# Tuning a minibinder against a Streptomyces sigma-70 region 4 domain protein

The target is an RNA polymerase sigma factor 70 region 4 type 2 domain-containing protein from Streptomyces, or possibly one domain of it: MSRRRGGDARLFANWLGYHALCEANRSAYVQYAERRCIDRAEARRCVDTVLAALEDSWIAVLGSRCPADRIWTDLRAEAARRTPITGSRAGRLHAILRPAQADIVILHHDLGLPVERAAHLMGMPAPVASALLRSAARALGAQFDG

The starting minibinder has 71 residues: MTLEEVIKALELMMEDALEKAKDNPEEAKTWLKEQFEFIKQLIKKRDPSIDMDELDKAIEEILEKFDKEIA

A model of the two together, with the target as the first chain:
Amino acid sequence: MSRRRGGDARLFANWLGYHALCEANRSAYVQYAERRCIDRAEARRCVDTVLAALEDSWIAVLGSRCPADRIWTDLRAEAARRTPITGSRAGRLHAILRPAQADIVILHHDLGLPVERAAHLMGMPAPVASALLRSAARALGAQFDG
Amino acid sequence: MTLEEVIKALELMMEDALEKAKDNPEEAKTWLKEQFEFIKQLIKKRDPSIDMDELDKAIEEILEKFDKEIA
Repeated sequence: MSRRRGGDARLFANWLGYHALCEANRSAYVQYAERRCIDRAEARRCVDTVLAALEDSWIAVLGSRCPADRIWTDLRAEAARRTPITGSRAGRLHAILRPAQADIVILHHDLGLPVERAAHLMGMPAPVASALLRSAARALGAQFDG
Repeated sequence: MTLEEVIKALELMMEDALEKAKDNPEEAKTWLKEQFEFIKQLIKKRDPSIDMDELDKAIEEILEKFDKEIA
């Protein structure tokens, strides 16, 4: 029997950590993608694509300072590729706001998530997420005279 | 998967947390506890044959080792 079983312990640990994080957050990732994609089936494909791609590089993801931030960044990018150019609120928010501002508005206002939960998903401290939300509100007011 | 394989994985994550603790011990501990909670939920869902009481006991022991190392 091969000594690769010992090397497999690290691979198993990395696999376990990645899948545990993904399982904990998957429902919220799909809900976010649903706001940006045409339908739920496309949203699920969006999330599956991101998580499958990151699985191939997950050692680097788990070694980063904030794995949640890396996953979120890739999710935003993939969702953007699947967003219709016109006719969606999420598309309009991303056209007006900085990416993180648009995301926190979608998570907190559109999906109703507490700011702390949204911060966890985006991989940032809750006070940072709160400040981001306030800056988003100011930017939206400036653009729409509100 | 087996309880022994899971415990080995948790110990490796503790080693990762000890490296993080060189920069910020409290942040490293928070990270480690969060990983362990996520893993417990995954195992509960995917492999009900794992004895969760024994897993909890192992987690407590590993967290105690971590605390001693960063003291």

The site is largely helical. Binder helix 1 lies against target Ala9, Arg10, Phe12 and Ala13, while binder helix 2 covers the target surface from Leu16 to Ala24 and reaches target His120. Salt bridges join binder Asp16 to target Arg10 and binder Lys45 to target Glu23.

All structures and binding changes here are computed, with nothing measured at the bench. Each variant is made from, and compared with, the baseline, the best design so far.

## 1. E27Q

Problem: What does E27Q, which removes a negative charge from binder helix 2, do?

Solution: It is predicted to be advantageous. Glu27 has no stable partner, whereas Gln27 grazes target Arg65. Binder Lys20 also gains a hydrogen bond to the backbone of target Ser64, so the benefit may be partly indirect. E27Q enters the baseline.

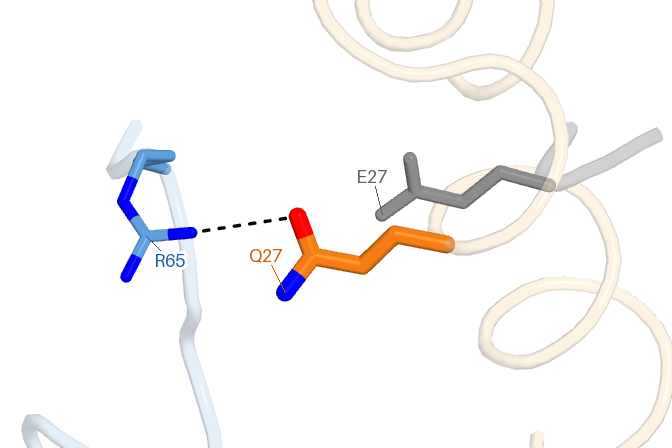
E27Q beside target Arg65, with the old side chain gray, the new one orange and the target blue. In every panel, a dashed line is a polar contact in that particular model; the description keeps to bonds found in a majority of the models.

## 2. L12E, E34S, I39F

Problem: How does the binder respond to L12E in helix 1 with E34S and I39F in helix 2?

Solution: It underperforms severely in silico and cannot be placed reliably. In the baseline, Leu12 rests on target Ala9 and Arg10, Glu34 hydrogen-bonds to target His120, and Ile39 meets target Leu16. Added charge or bulk may spoil the packing, but no single mutation can be blamed.

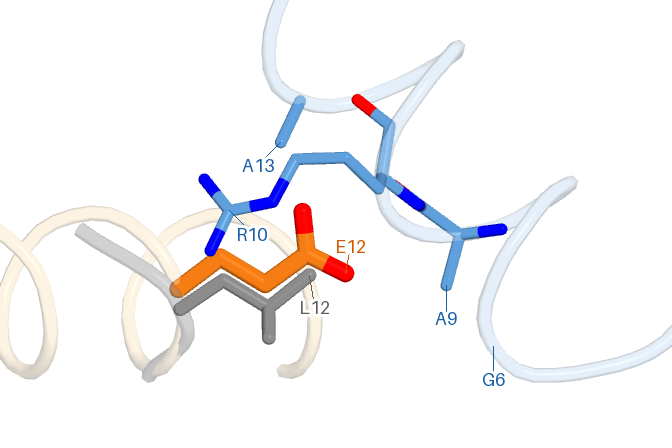
L12E laid onto the baseline pose, near target Ala9, Arg10 and Ala13.

## 3. K20T

Problem: What follows from K20T in helix 1?

Solution: The mutation is predicted to be damaging. Lys20 hydrogen-bonds to the backbone of target Leu62 and Ser64, while Thr20 makes no lasting contact. Threonine is probably too short to reach.

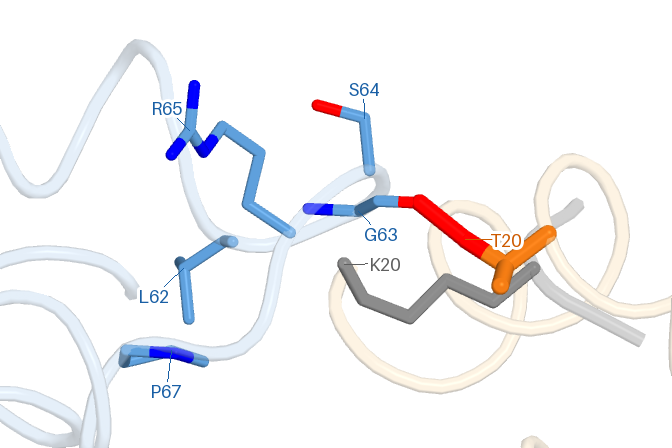
K20T with target Leu62, Ser64 and Pro67.

## 4. L12M, Q27W, I39L

Problem: L12M, Q27W and I39L all introduce hydrophobic side chains. How do they fare together?

Solution: They underperform by a wide margin in silico. The original residues touch target Ala9 and Arg10, Arg65 (lightly) and Leu16, respectively. With no dependable pose for the variant, contacts cannot show which change is responsible.

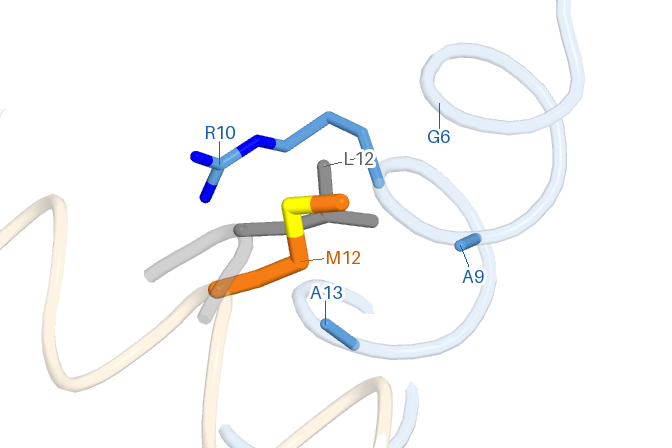
L12M among target Gly6, Ala9, Arg10 and Ala13.

## 5. L12M

Problem: What about L12M alone?

Solution: It is predicted to be highly damaging. Met12 keeps leucine's contacts with target Ala9 and Arg10 and adds Ala13, so local contacts do not explain the drop. Binder Lys20 loses its bond to target Ser64, which may reflect a shift in how the helix sits.

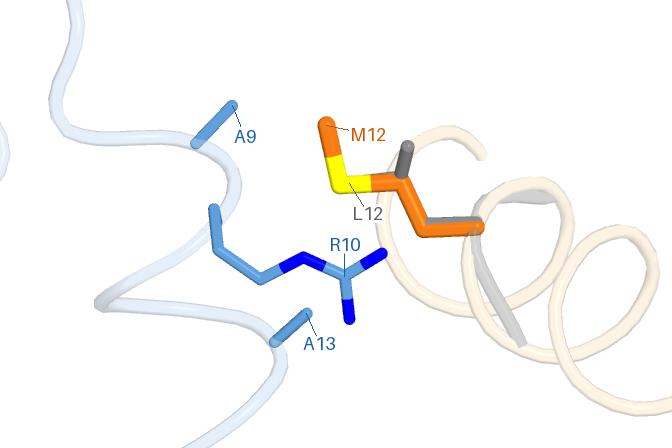
L12M near target Ala9, Arg10 and Ala13, with the old binder laid onto the new pose.

## 6. A9E, E34R, K45R

Problem: What happens with A9E in helix 1 plus E34R and K45R in helix 2?

Solution: The variant underperforms badly in silico, and its placement is uncertain. Binder Ala9 normally nestles against target Phe12 and Ala13, where a larger, charged glutamate may fit poorly. However, the binder's polar partners for target His120 and Glu23 change too, so the cause stays open.

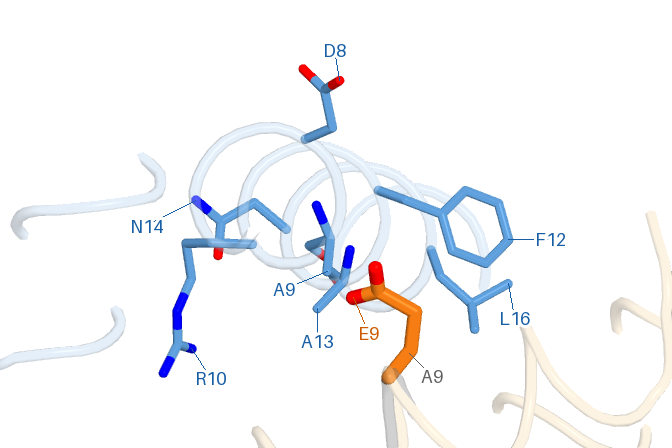
A9E laid onto the baseline pose, near target Phe12, Ala13 and Leu16.

## 7. K45H

Problem: How does K45H, in helix 2, compare with the baseline?

Solution: It underperforms in silico. Lys45 lies against target Glu23 and forms a salt bridge with it, but His45 only brushes it. Shorter and mostly uncharged, histidine is plausibly a poorer partner for a carboxylate. The bond from binder Lys20 to target Ser64 also disappears.

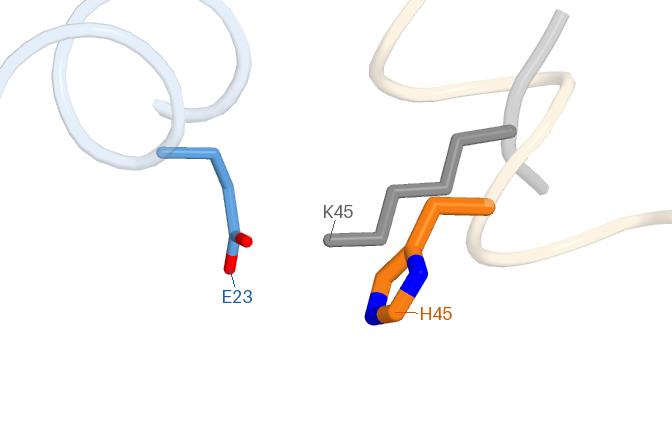
K45H beside target Glu23.

## 8. A9E, L42K, K45R

Problem: Suppose A9E and K45R come with L42K, in helix 2. What then?

Solution: The combination is predicted to be very damaging, and no trustworthy pose emerges. Leu42 ordinarily covers target His19, Ala20 and Glu23. Placing charges at both this packing position and binder position 9 may be costly, though neither change is tested alone.

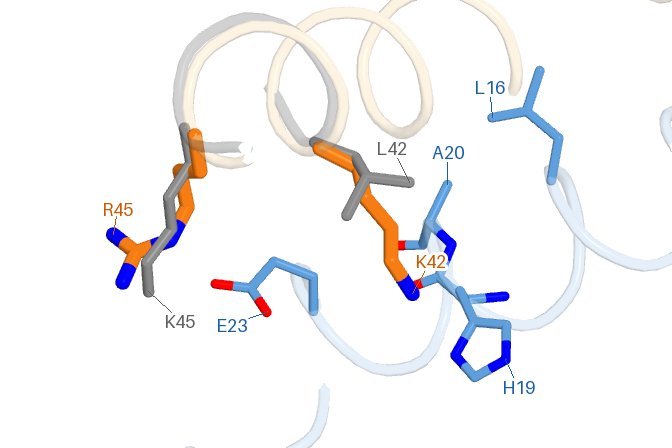
L42K and K45R laid onto the baseline pose, near target His19, Ala20 and Glu23.

## 9. K8R, F38Y, K45S

Problem: What is the effect of K8R in helix 1 with F38Y and K45S in helix 2?

Solution: In silico, this variant greatly underperforms. Arg8, like Lys8, skims target Ala9. Tyr38 keeps phenylalanine's contacts with target Ala20 and Ala24 but loses Leu21. Ser45 gives up the salt bridge to target Glu23, and binder Lys20 loses its bond to target Ser64. The missing bridge probably contributes, as with K45H.

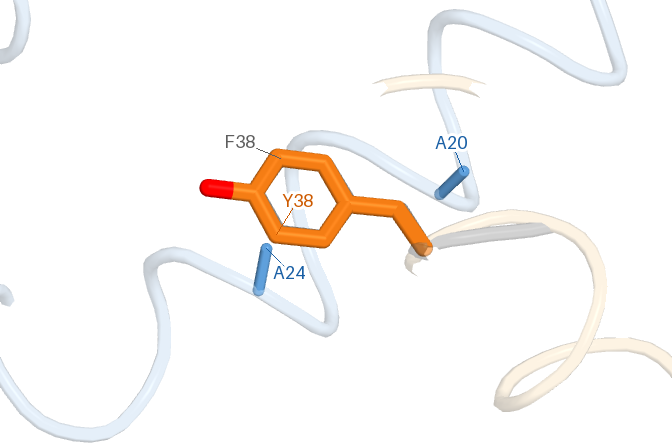
F38Y near target Ala20 and Ala24, with the old binder laid onto the new pose.

## 10. K20L, Q27E, K45H

Problem: Where do K20L, Q27E and K45H leave the design?

Solution: Together they are predicted to be strongly damaging. Leu20 has no side-chain donor for the target backbone at Leu62 and Ser64, Glu27 loses the light contact with target Arg65, and His45 scarcely reaches target Glu23. This agrees with the earlier single mutations at these positions.

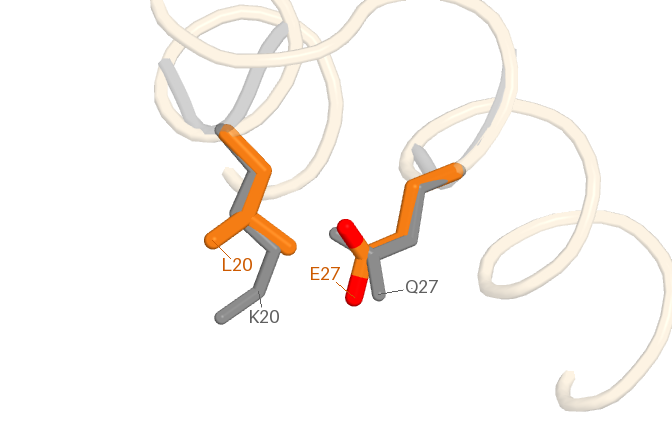
K20L and Q27E, with the old binder laid onto the new pose and no target residue close enough to draw.

## 11. I39L

Problem: I39L exchanges one isomer for another in helix 2. What is the result?

Solution: It underperforms drastically in silico. Ile39 sits against target Leu16, whereas the leucine variant has no well-defined pose. Size and hydrophobicity hardly change, so branching may matter, but the contacts do not say how.

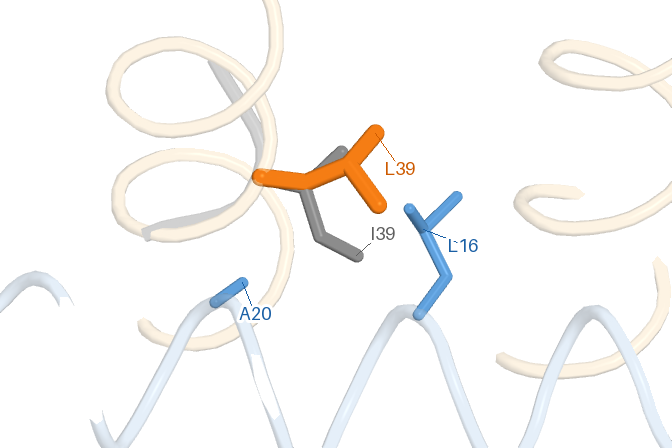
I39L with target Leu16 and Ala20.

## 12. E34F

Problem: The baseline still carries only E27Q. What does E34F, in helix 2, do to it?

Solution: The variant outperforms it in silico. Phe34 gives up glutamate's hydrogen bond to target His120 but still lies against that residue. Binder Gln27 gains packing with target Cys66, and binder Trp31 with target Ala68 and His120. Aromatic packing seems worth more here than the hydrogen bond. E34F is carried forward.

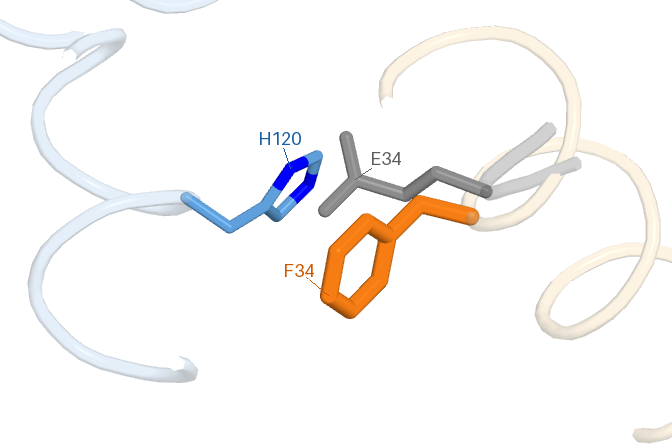
E34F beside target His120.

## 13. M13F

Problem: How does a phenylalanine fare in helix 1, as M13F?

Solution: It is predicted to be damaging. Both side chains touch target Ala13, but the newly gained contacts of binder Gln27 and Trp31 vanish. The rigid ring may nudge the binder out of position.

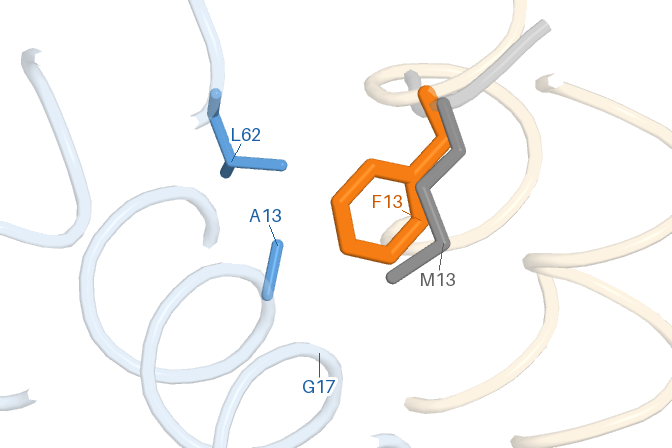
M13F with target Ala13, Gly17 and Leu62.

## 14. F38A, I39A, K45R

Problem: What comes of F38A, I39A and K45R, all in helix 2?

Solution: The set is predicted to be advantageous. Phe38 spans target Ala20, Leu21, Ala24, Asn25 and His120, of which Ala38 keeps only Ala20. Ala39 retains target Leu16 but loses Ala20, and Arg45 preserves the salt bridge to target Glu23.

Elsewhere, binder Leu12 gains target Ala13, binder Met13 moves from target Ala13 to Leu16, and binder Phe34 reaches target Leu21, although binder Trp31 leaves target His120. Smaller side chains may let the helices settle better, but no one mutation can take the credit. All three join the baseline.

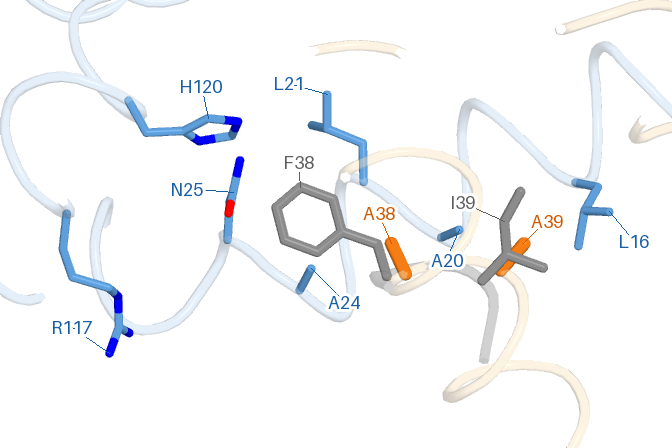
F38A and I39A with target Leu16, Ala20, Leu21, Ala24 and His120.

## 15. D16N

Problem: What happens when D16N removes a charge from helix 1?

Solution: It is predicted to be tolerated, with essentially no change. The salt bridge to target Arg10 gives way to a hydrogen bond with the backbone of target Leu62, which may compensate. The baseline keeps Asp16.

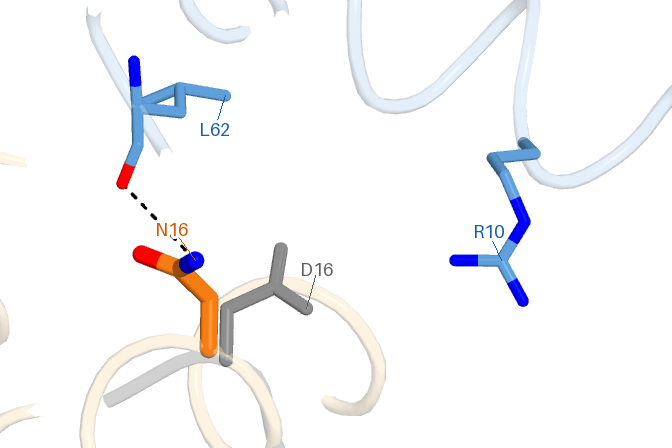
D16N with target Arg10 and Leu62.

## 16. A39E

Problem: How does helix 2 take A39E?

Solution: The variant underperforms sharply in silico. Glu39 still touches target Leu16 and adds Ala20, probably at the cost of holding a charge against nonpolar surface. Binder Val6, Lys20 and Phe34 lose contact with target Phe12, Pro67 and Ala24, respectively. Ala39 stays.

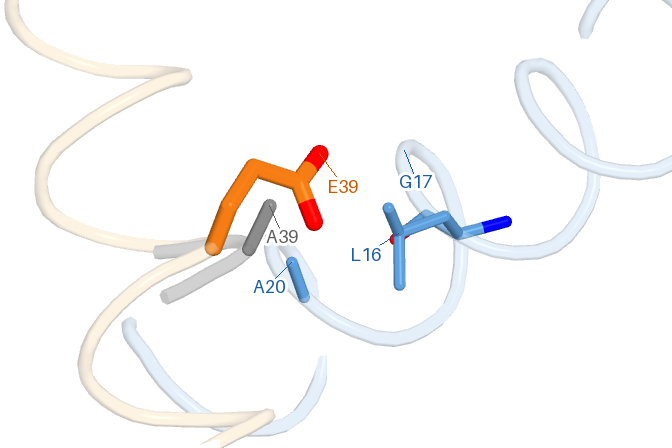
A39E with target Leu16, Gly17 and Ala20.

## What this target wants

The best design is variant 14, which carries E27Q, E34F, F38A, I39A and K45R. It far outperforms the starting binder in silico, and its interface is confidently predicted.

Its sequence is: MTLEEVIKALELMMEDALEKAKDNPEQAKTWLKFQFEAAKQLIKRRDPSIDMDELDKAIEEILEKFDKEIA

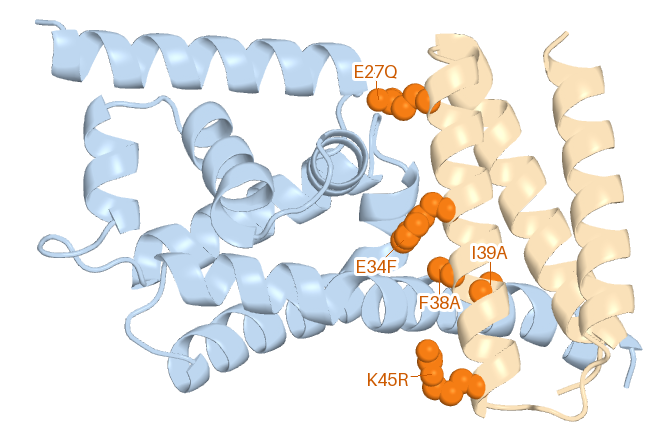
The final complex, with the target pale blue, the binder pale orange and the mutated side chains as orange spheres.

The predictions favor a largely nonpolar binder face. On helix 1, Ala9, Leu12 and Met13 cover the target stretch from Ala9 to Leu16. On helix 2, aromatic Trp31 meets target Leu21, Leu62, Pro67 and Ala68, Phe34 lies against target Leu21 and His120, and Leu42 covers target His19 and Ala20. Alanines at binder positions 38 and 39 are favored as part of a set with Arg45.

Around this face, the predictions favor neutral glutamine over glutamate at binder position 27, a lysine at 20 that reaches the target backbone, and a long, positive side chain at 45 for target Glu23. Binder position 16 accepts aspartate or asparagine.

They disfavor threonine at binder position 20, histidine at 45 and glutamate at 39. Charges at 9, 12 and 42 are suspect, though seen only in combinations. Hydrophobic swaps also need care, since L12M, M13F and I39L are each predicted to be damaging on their own.